# Nanobody changes against a Bosea anti-sigma factor, mutant by mutant

The target is an anti-sigma factor from an unclassified Bosea species.

Target sequence: MTGSARDTLLARDLLSAHLRSLQQESPIQVASSDAHTVKPWFAGKVDFSPEVRDLAAQGYPLLGGRLDTIAGRRVGVLVYKRRLHLINVFAWASDAPDTAPALTKRNGYNLLSWTRGGVVYTAVSDLDGDELKQLSQML

Starting nanobody, numbered straight along the chain: QVQLVESGGGLVQSGDSLRLSCTASGRISGFNLMGWYRQAPGKRRELVADIFGPDLPHYADSVKGRFTISRDNTKDTVYLQMNSLKPEDTAVYYCNAYRWSRGASYWGKGTQVTVSS

Folding the sequences together gives this model.
Amino acid sequence: MTGSARDTLLARDLLSAHLRSLQQESPIQVASSDAHTVKPWFAGKVDFSPEVRDLAAQGYPLLGGRLDTIAGRRVGVLVYKRRLHLINVFAWASDAPDTAPALTKRNGYNLLSWTRGGVVYTAVSDLDGDELKQLSQML
Amino acid sequence: QVQLVESGGGLVQSGDSLRLSCTASGRISGFNLMGWYRQAPGKRRELVADIFGPDLPHYADSVKGRFTISRDNTKDTVYLQMNSLKPEDTAVYYCNAYRWSRGASYWGKGTQVTVSS
């Protein structure tokens, strides 16, 4: 098994899920109506506790959360926007050690991945990569 | 095809209120975002406020606490209540509607708001 082939398939799944969310009537299943709505909604639905922050004051309002499937596994998704760009932050539990954000590009989209506290996060958006990195630093 | 029609602009004094409205019509509905942008002479068009879905608003810092955005039950009309107007609010105000599945903004022709001191 090559890590490059696995990484390519994962990136393709993440981008596909992002693009599907653009076609839905809504990209969220729970709305961010106050500071305590989204995080507790994930309890009992995923096997980890995602870091959830509303960053509207920094120009990255949290719209809400949803569940999705990536590579056959249930994941949590934190949904942000920046100006008109939708940002999906996919999250799942992992045994991997903490990592700094790593950016890859695919078909005009940026995929930014990092691991923190036993959770892998991947932000997917057509937002500029530097602005996507700013989001990851504030979560 | 989508048409956006703004109304409610005008000339007012500092401290006054105005209410803008914008109605979208055409073959496309179900916009993810509707909102208001403004452009003053010599400046770039800037976001004033937008509303995600029926009731999740966001505001520029310069208008927070003074302006209120809302959307009607049909989701085809968006309103901007502008209280405590200042000369700095003078601009052409543009309605915007956006749907992520189409990747495009739809814009109105704009309505002038002028606030005298």

Nothing here is measured: the structures are computed, and the binding changes reflect how favorably a structure prediction model rates each variant's interface.

## CDR1 and CDR3 beside Lys81 and Leu84

With L33I + Y98H in place, the binder is predicted to bind the target more readily. In CDR1, Leu33 rests on the target's Lys81, and Ile33 keeps that contact while also reaching Leu84. In CDR3, His98 stays against Leu84 just as Tyr98 did. The extra Leu84 contact may help, though the two changes aren't separated. Both carry forward into the reference.

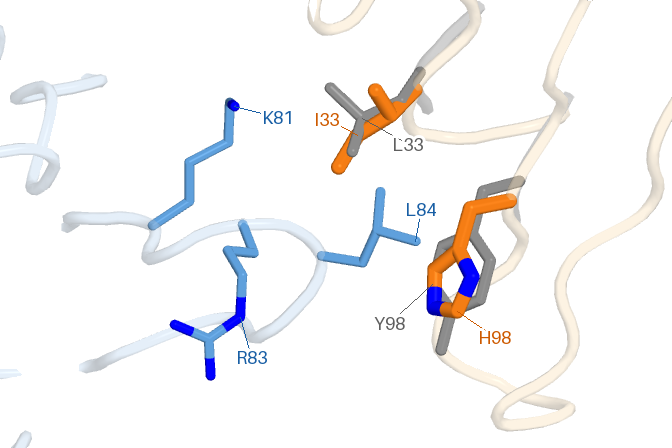
L33I and Y98H near the target's Lys81, Arg83 and Leu84, with old side chains in gray, new ones in orange and target residues in blue. In every panel, a dashed line is a polar contact in that particular model; a bond that most other predictions lack is treated as absent in the text.

## Position 101 and its neighbors, near Leu22 and Gln23

Here's what P54G + D55G + S101A does to this binder: it lowers predicted affinity, and by a lot. Pro54 and Asp55, in CDR2, have no steady contact with the target to lose. Ser101, in CDR3, sits against the target's Gln23. The model finds no convincing way to dock this mutant, so the contacts can't say which change is responsible. The reference stays put.

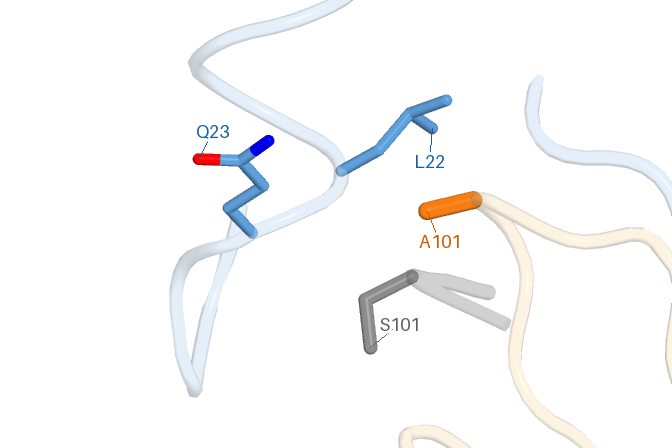
S101A near the target's Leu22 and Gln23.

For the binder in complex with the target, H98K + W100F + S101K is modelled as a strongly affinity-reducing change. All three sit in CDR3. In the reference, His98 touches Leu84, while Trp100 covers the target's Leu22, Pro27 and Leu86 and its side chain hydrogen-bonds to the backbone of Leu84. Phe100 is still aromatic but can't make that hydrogen bond, which may be part of the problem; the two added lysines could matter as well. No reliable docked arrangement comes out, and the reference is unchanged.

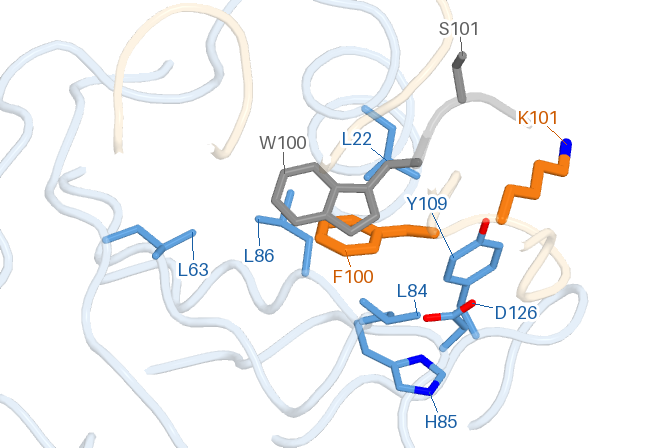
W100F and S101K near target residues including Leu22, Leu63, Leu84 and Leu86.

With D50E + L56I + S101R, the predicted hold of the binder on the target loosens sharply. Asp50, in CDR2, forms a salt bridge with the target's Lys81, and Leu56 lies against Ala31, Ser32 and Leu63. Glu50 keeps the negative charge and Ile56 stays greasy, so the long, charged Arg101 is a reasonable suspect, but only a suspect. The prediction gives no trustworthy pose to check, and none of the three is kept.

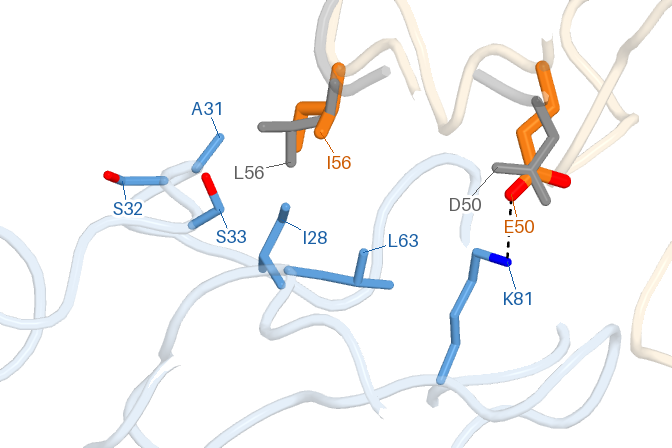
D50E and L56I near target residues including Ile28, Ala31, Leu63 and Lys81.

## CDR2 across Leu63 and Pro61

Relative to the reference, N32H + F52Y + L56A seems to disfavor complex formation with the target, a clear predicted loss. Two hydrogen bonds actually appear: His32 to the backbone of the target's Gln24, and Tyr52 to Ser26. Tyr52 also keeps Phe52's contacts with Pro27, Ile28 and Leu63. Ala56, however, loses Ala31 and Ser32 and only grazes Leu63. My inference is that alanine is too small to fill Leu56's place. The reference stands.

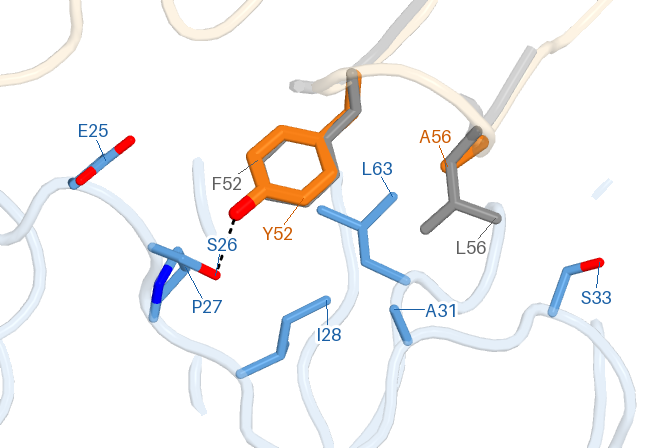
F52Y and L56A near target residues including Ser26, Pro27, Ile28 and Leu63.

The predicted effect of P54G + L56V + H58F on binding is favorable. Gly54, like Pro54, makes no steady contact. Val56 gives up Ala31 and Ser32 but holds on to Leu63. His58 touches only the target's Pro61, whereas Phe58 spreads over Ala56, Gly59 and Pro61. That wider apolar cover from an aromatic ring probably helps, although the mutant doesn't isolate it. All three changes join the reference.

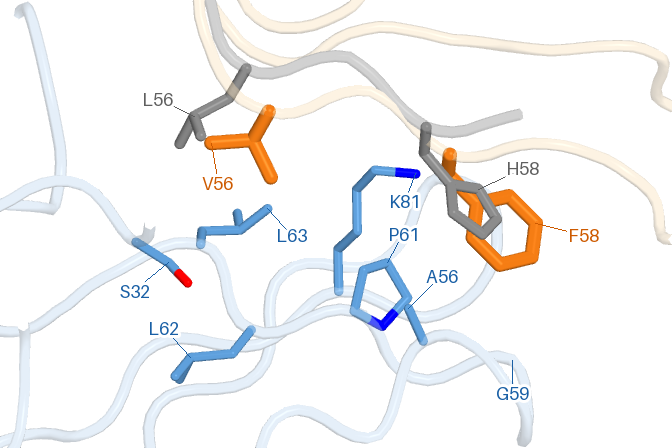
L56V and H58F near target residues including Gly59, Pro61 and Leu63.

With F52Y + F58H + W100D, the binder is expected to bind the target far less readily. Position 58 goes back to histidine, Tyr52 adds a hydroxyl, and Asp100 replaces the tryptophan that covers Leu22, Pro27 and Leu86. A small, negatively charged side chain is likely a poor stand-in for a large aromatic one on that greasy surface. The model can't place this mutant with any confidence, and the reference doesn't move.

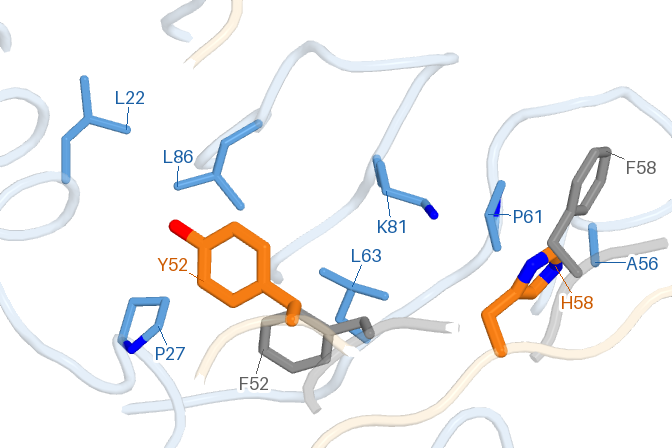
F52Y and F58H near target residues including Pro27, Ala56, Pro61 and Leu63.

## The CDR1 and CDR3 flanks

Here's what I33H + S101F does to this binder: it lowers predicted affinity by a wide margin. Ile33 touches the target's Lys81 and Leu84. Ser101 lies on Gln23, and its backbone hydrogen-bonds to the backbone of Leu22. Phe101 is much bulkier than serine and may not fit so close to the target, but His33 changes the chemistry too. With no dependable pose, the two can't be told apart. Neither is adopted.

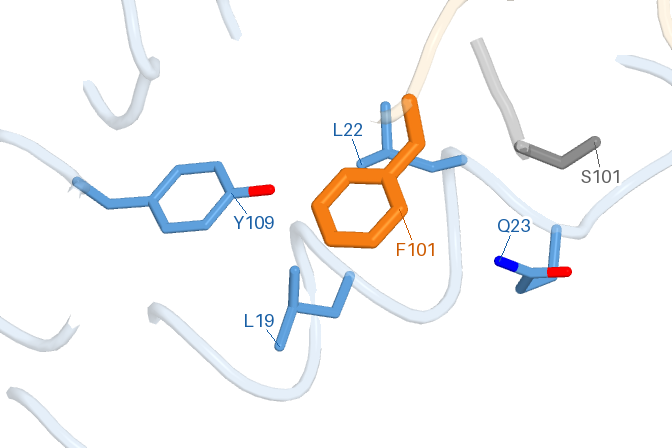
S101F, laid onto the earlier design's pose, near target residues including Leu22 and Gln23.

For the binder in complex with the target, I33M + H98V + S105L is predicted to be a heavily affinity-reducing change. Ile33 and His98 both touch Leu84, and Ser105, also in CDR3, just brushes it. All three replacements are apolar, which sounds reasonable beside a leucine, yet the mutant yields no believable complex. The contacts don't explain why, and the reference remains as it was.

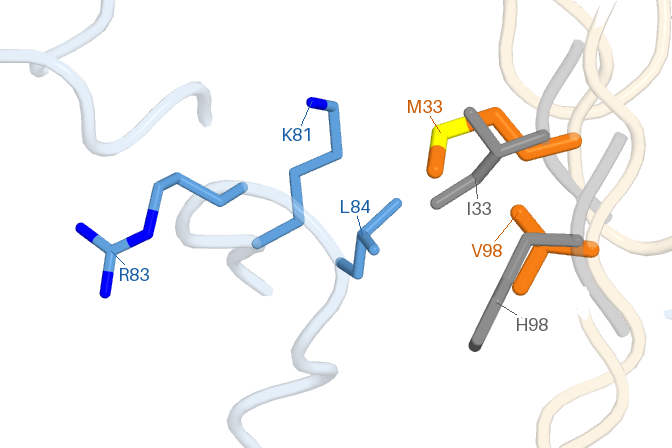
I33M and H98V near the target's Lys81, Arg83 and Leu84.

With D55P + V56N + S105Y, the computed hold of the binder on the target loosens badly. Asp55 only skims the target's Ala31, and Ser105 is just as marginal at Leu84. Val56 has the real contact, against Leu63. Asn56 puts a polar side chain there, a plausible weakness, but Pro55 and Tyr105 may contribute. The docking prediction falls apart, so the reference is retained.

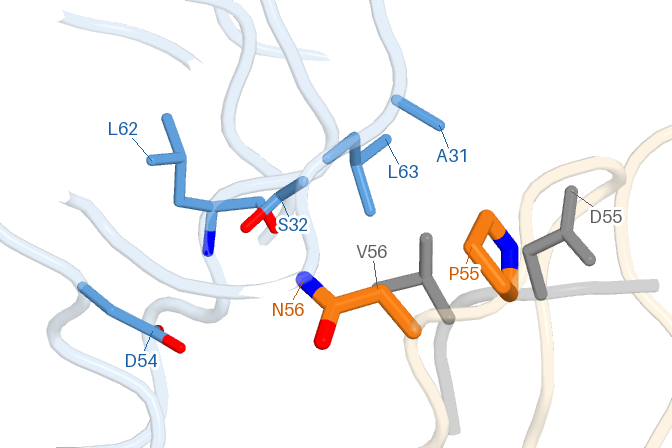
D55P and V56N, laid onto the earlier design's pose, near target residues including Ala31, Ser32 and Leu63.

## Asp50 and the aromatic residues

Relative to the reference, D50I + F52L + W100Q seems to strongly disfavor complex formation with the target, according to the model. Ile50 has no charge, so it can't form Asp50's salt bridge with Lys81. Leu52 and Gln100 also remove two aromatic rings from the surface around Pro27. Any of these could hurt, and the mutant has no settled pose to separate them. The reference keeps all three original residues.

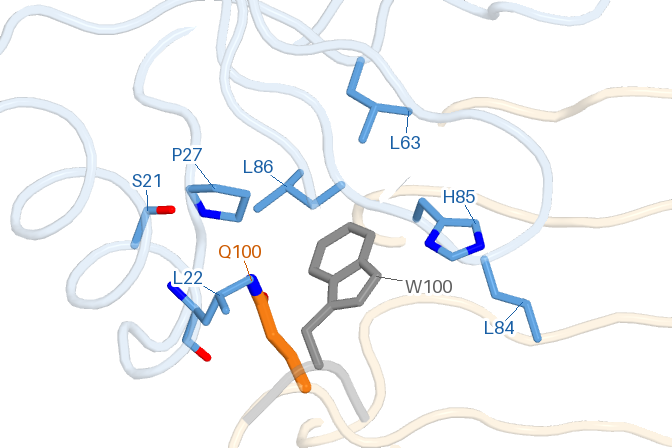
W100Q, laid onto the earlier design's pose, near target residues including Leu22, Pro27, Leu84 and Leu86.

The predicted effect of F58W + S101M + S105Q on binding is severely detrimental. Phe58 lies on Ala56, Gly59 and Pro61; Trp58 is still aromatic, only larger. Met101 and Gln105 are both longer than the serines they replace. Crowding is a fair guess, but no firm interface is predicted, so it stays a guess. The reference carries on unchanged.

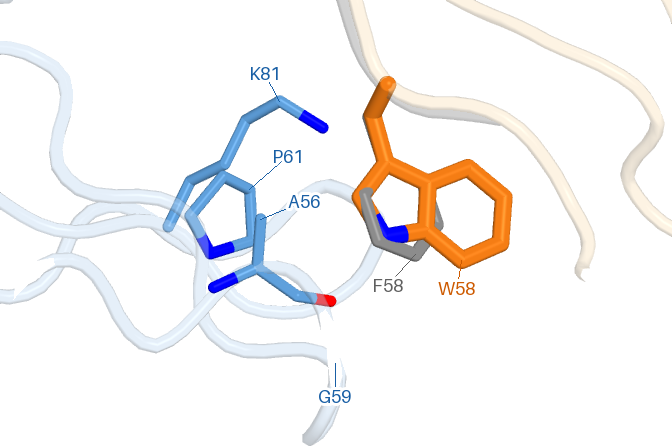
F58W, laid onto the earlier design's pose, near the target's Ala56, Gly59, Pro61 and Lys81.

With F52H + F58D + S101A, the binder is predicted to bind the target much less readily. This time there are contacts to read. His52 keeps Leu63 but drops Pro27 and Ile28. Asp58 trades its apolar contacts for a salt bridge with Lys81. Ala101 scarcely meets Leu22, losing both the backbone hydrogen bond and Gln23. Trp100 picks up Leu63. The new salt bridge apparently doesn't pay for the lost apolar cover. The reference is kept.

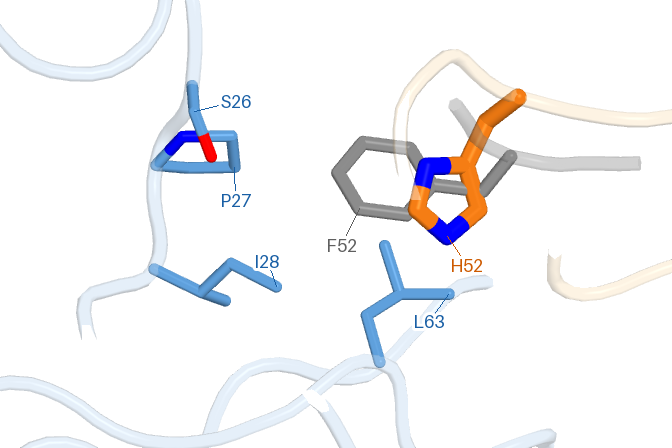
F52H near the target's Ser26, Pro27, Ile28 and Leu63.

## The CDR2 tip together with position 101

Here's what G53V + D55G + S101A does to this binder: it raises predicted affinity. Gly53 has no steady contact, and Val53 merely grazes the target's Glu25. Gly55 gives up Asp55's faint touch on Ala31. Ala101 keeps both the backbone hydrogen bond with Leu22 and the contact with Gln23, while Phe58 loses Ala56. Nothing in those contacts accounts for the gain. All three changes enter the reference, which now has Gly54, Gly55 and Ala101, the same trio that fared badly together in the earlier background.

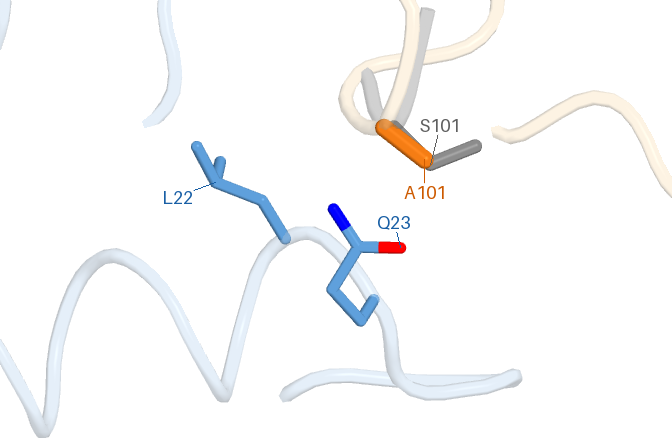
S101A near the target's Leu22 and Gln23.

For the binder in complex with the target, I33L + F58H is a strongly affinity-reducing change in the prediction. Both positions return to their starting residues. Leu33 still touches Lys81 and Leu84, but His58 keeps only Pro61 and loses Gly59. Histidine's smaller, more polar ring probably covers this apolar patch less well, though the pair isn't split. The reference holds.

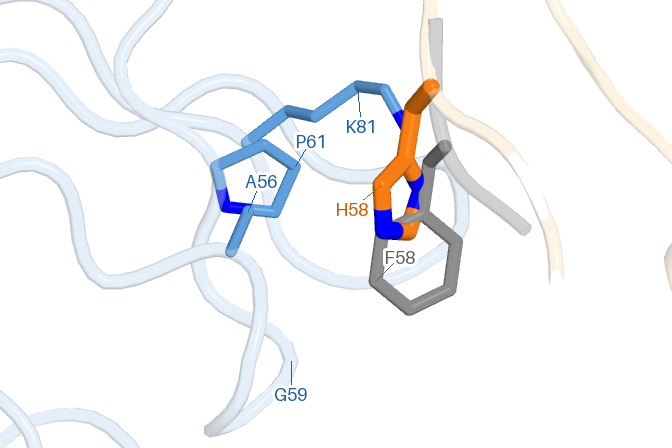
F58H near the target's Ala56, Gly59, Pro61 and Lys81.

With F52S + V56I, the predicted hold of the binder on the target loosens, clearly but not drastically. Ile56 keeps Val56's contacts with Ser32 and Leu63. Ser52 retains Leu63 but loses Pro27 and Ile28, and the backbone hydrogen bond between Ala101 and Leu22 disappears as well. Serine is small and polar, so lost apolar cover at 52 is the likelier cause. Neither change is taken up.

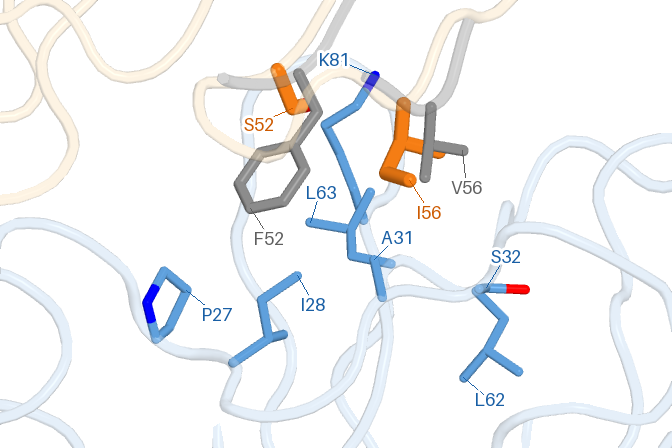
F52S and V56I near target residues including Pro27, Ile28, Ser32 and Leu63.

Relative to the reference, G54Y + F58R + A101V seems to greatly disfavor complex formation with the target, as modelled. Gly54 barely meets Ala31, so Tyr54 adds bulk where little contact exists. Arg58 swaps an apolar ring for a positive charge beside Gly59 and Pro61, which looks unfavorable. Val101 is only modestly larger than alanine. The model offers no credible complex, so blame can't be assigned, and the reference stays.

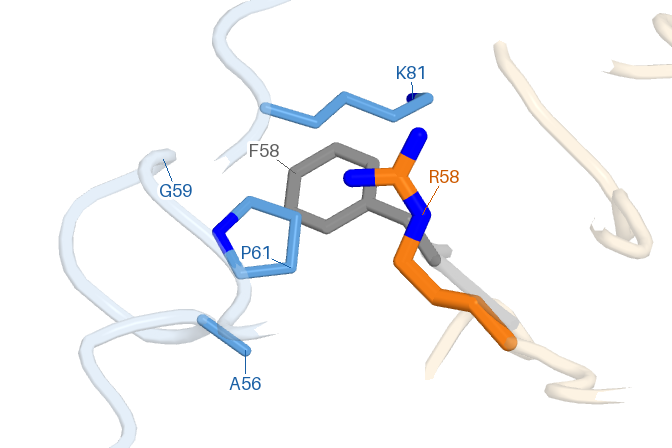
F58R near the target's Ala56, Gly59, Pro61 and Lys81.

The predicted effect of F52H + F58L + A101R on binding is strongly detrimental. His52 again keeps Leu63 alone, Leu58 keeps Pro61 but not Gly59, and Arg101 barely reaches Leu22 and Gln23, without the backbone hydrogen bond. Val56 shifts from Leu63 to Ala31. His98 does gain a hydrogen bond to the backbone of Leu84, but that seems not to offset the lost apolar contact. The reference is unchanged.

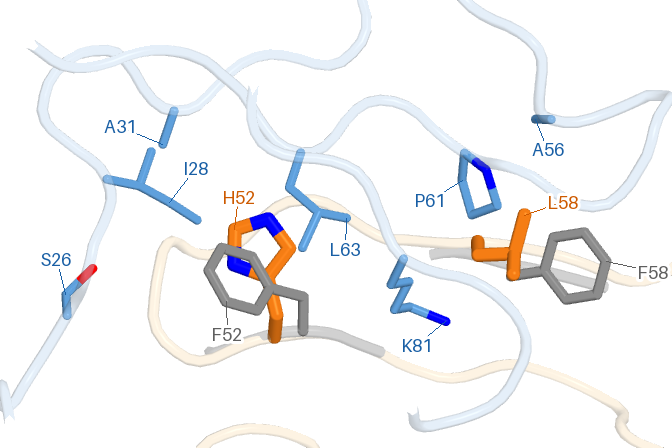
F52H and F58L near target residues including Ile28, Pro61, Leu63 and Lys81.

The best design overall is therefore the G53V + D55G + S101A mutant, with the earlier gains beneath it. It is predicted to bind far better than the start.

Final sequence: QVQLVESGGGLVQSGDSLRLSCTASGRISGFNIMGWYRQAPGKRRELVADIFVGGVPFYADSVKGRFTISRDNTKDTVYLQMNSLKPEDTAVYYCNAHRWARGASYWGKGTQVTVSS

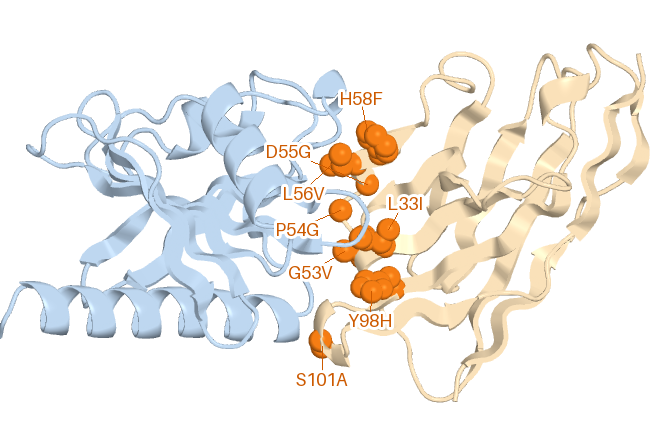
The whole final complex, with the target in pale blue, the binder in pale orange and the side chains that differ from the start as orange spheres.

## What this target wants from a binder

The predictions favor an apolar, largely aromatic surface anchored by one negative charge. Trp100 covers Leu22, Pro27 and Leu86 and hydrogen-bonds to the backbone of Leu84; Phe, Asp and Gln all do badly there, though always alongside other changes. Phe52 covers Pro27, Ile28 and Leu63, and no mutant replacing it with Tyr, Leu, His or Ser improves. Asp50 pairs with Lys81, and neither Glu nor Ile appears in a better design.

At 58, the predictions favor Phe against Gly59 and Pro61. Mutants with His, Asp, Arg, Leu or even Trp in its place all lose. At 56, a mid-sized apolar residue suits Leu63: Val is in the best design, while Ala looks too small and Asn too polar. Ile keeps Val's contacts, so its one loss after Val may well belong to F52S.

Position 101 favors a small residue, Ser or Ala, that lets its backbone pair with Leu22. Lys, Arg, Phe, Met and Val all appear in losing mutants. Ala isn't a guarantee either, since it loses in two other combinations. Ile33 and His98 suit the Lys81 and Leu84 side, though their separate contributions are unknown.

The CDR2 tip makes little contact, and Val53, Gly54 and Gly55 are favored only as part of winning combinations. What the predictions advise against is trading apolar cover for new polar contacts: added hydrogen bonds or a second salt bridge never make up for it here.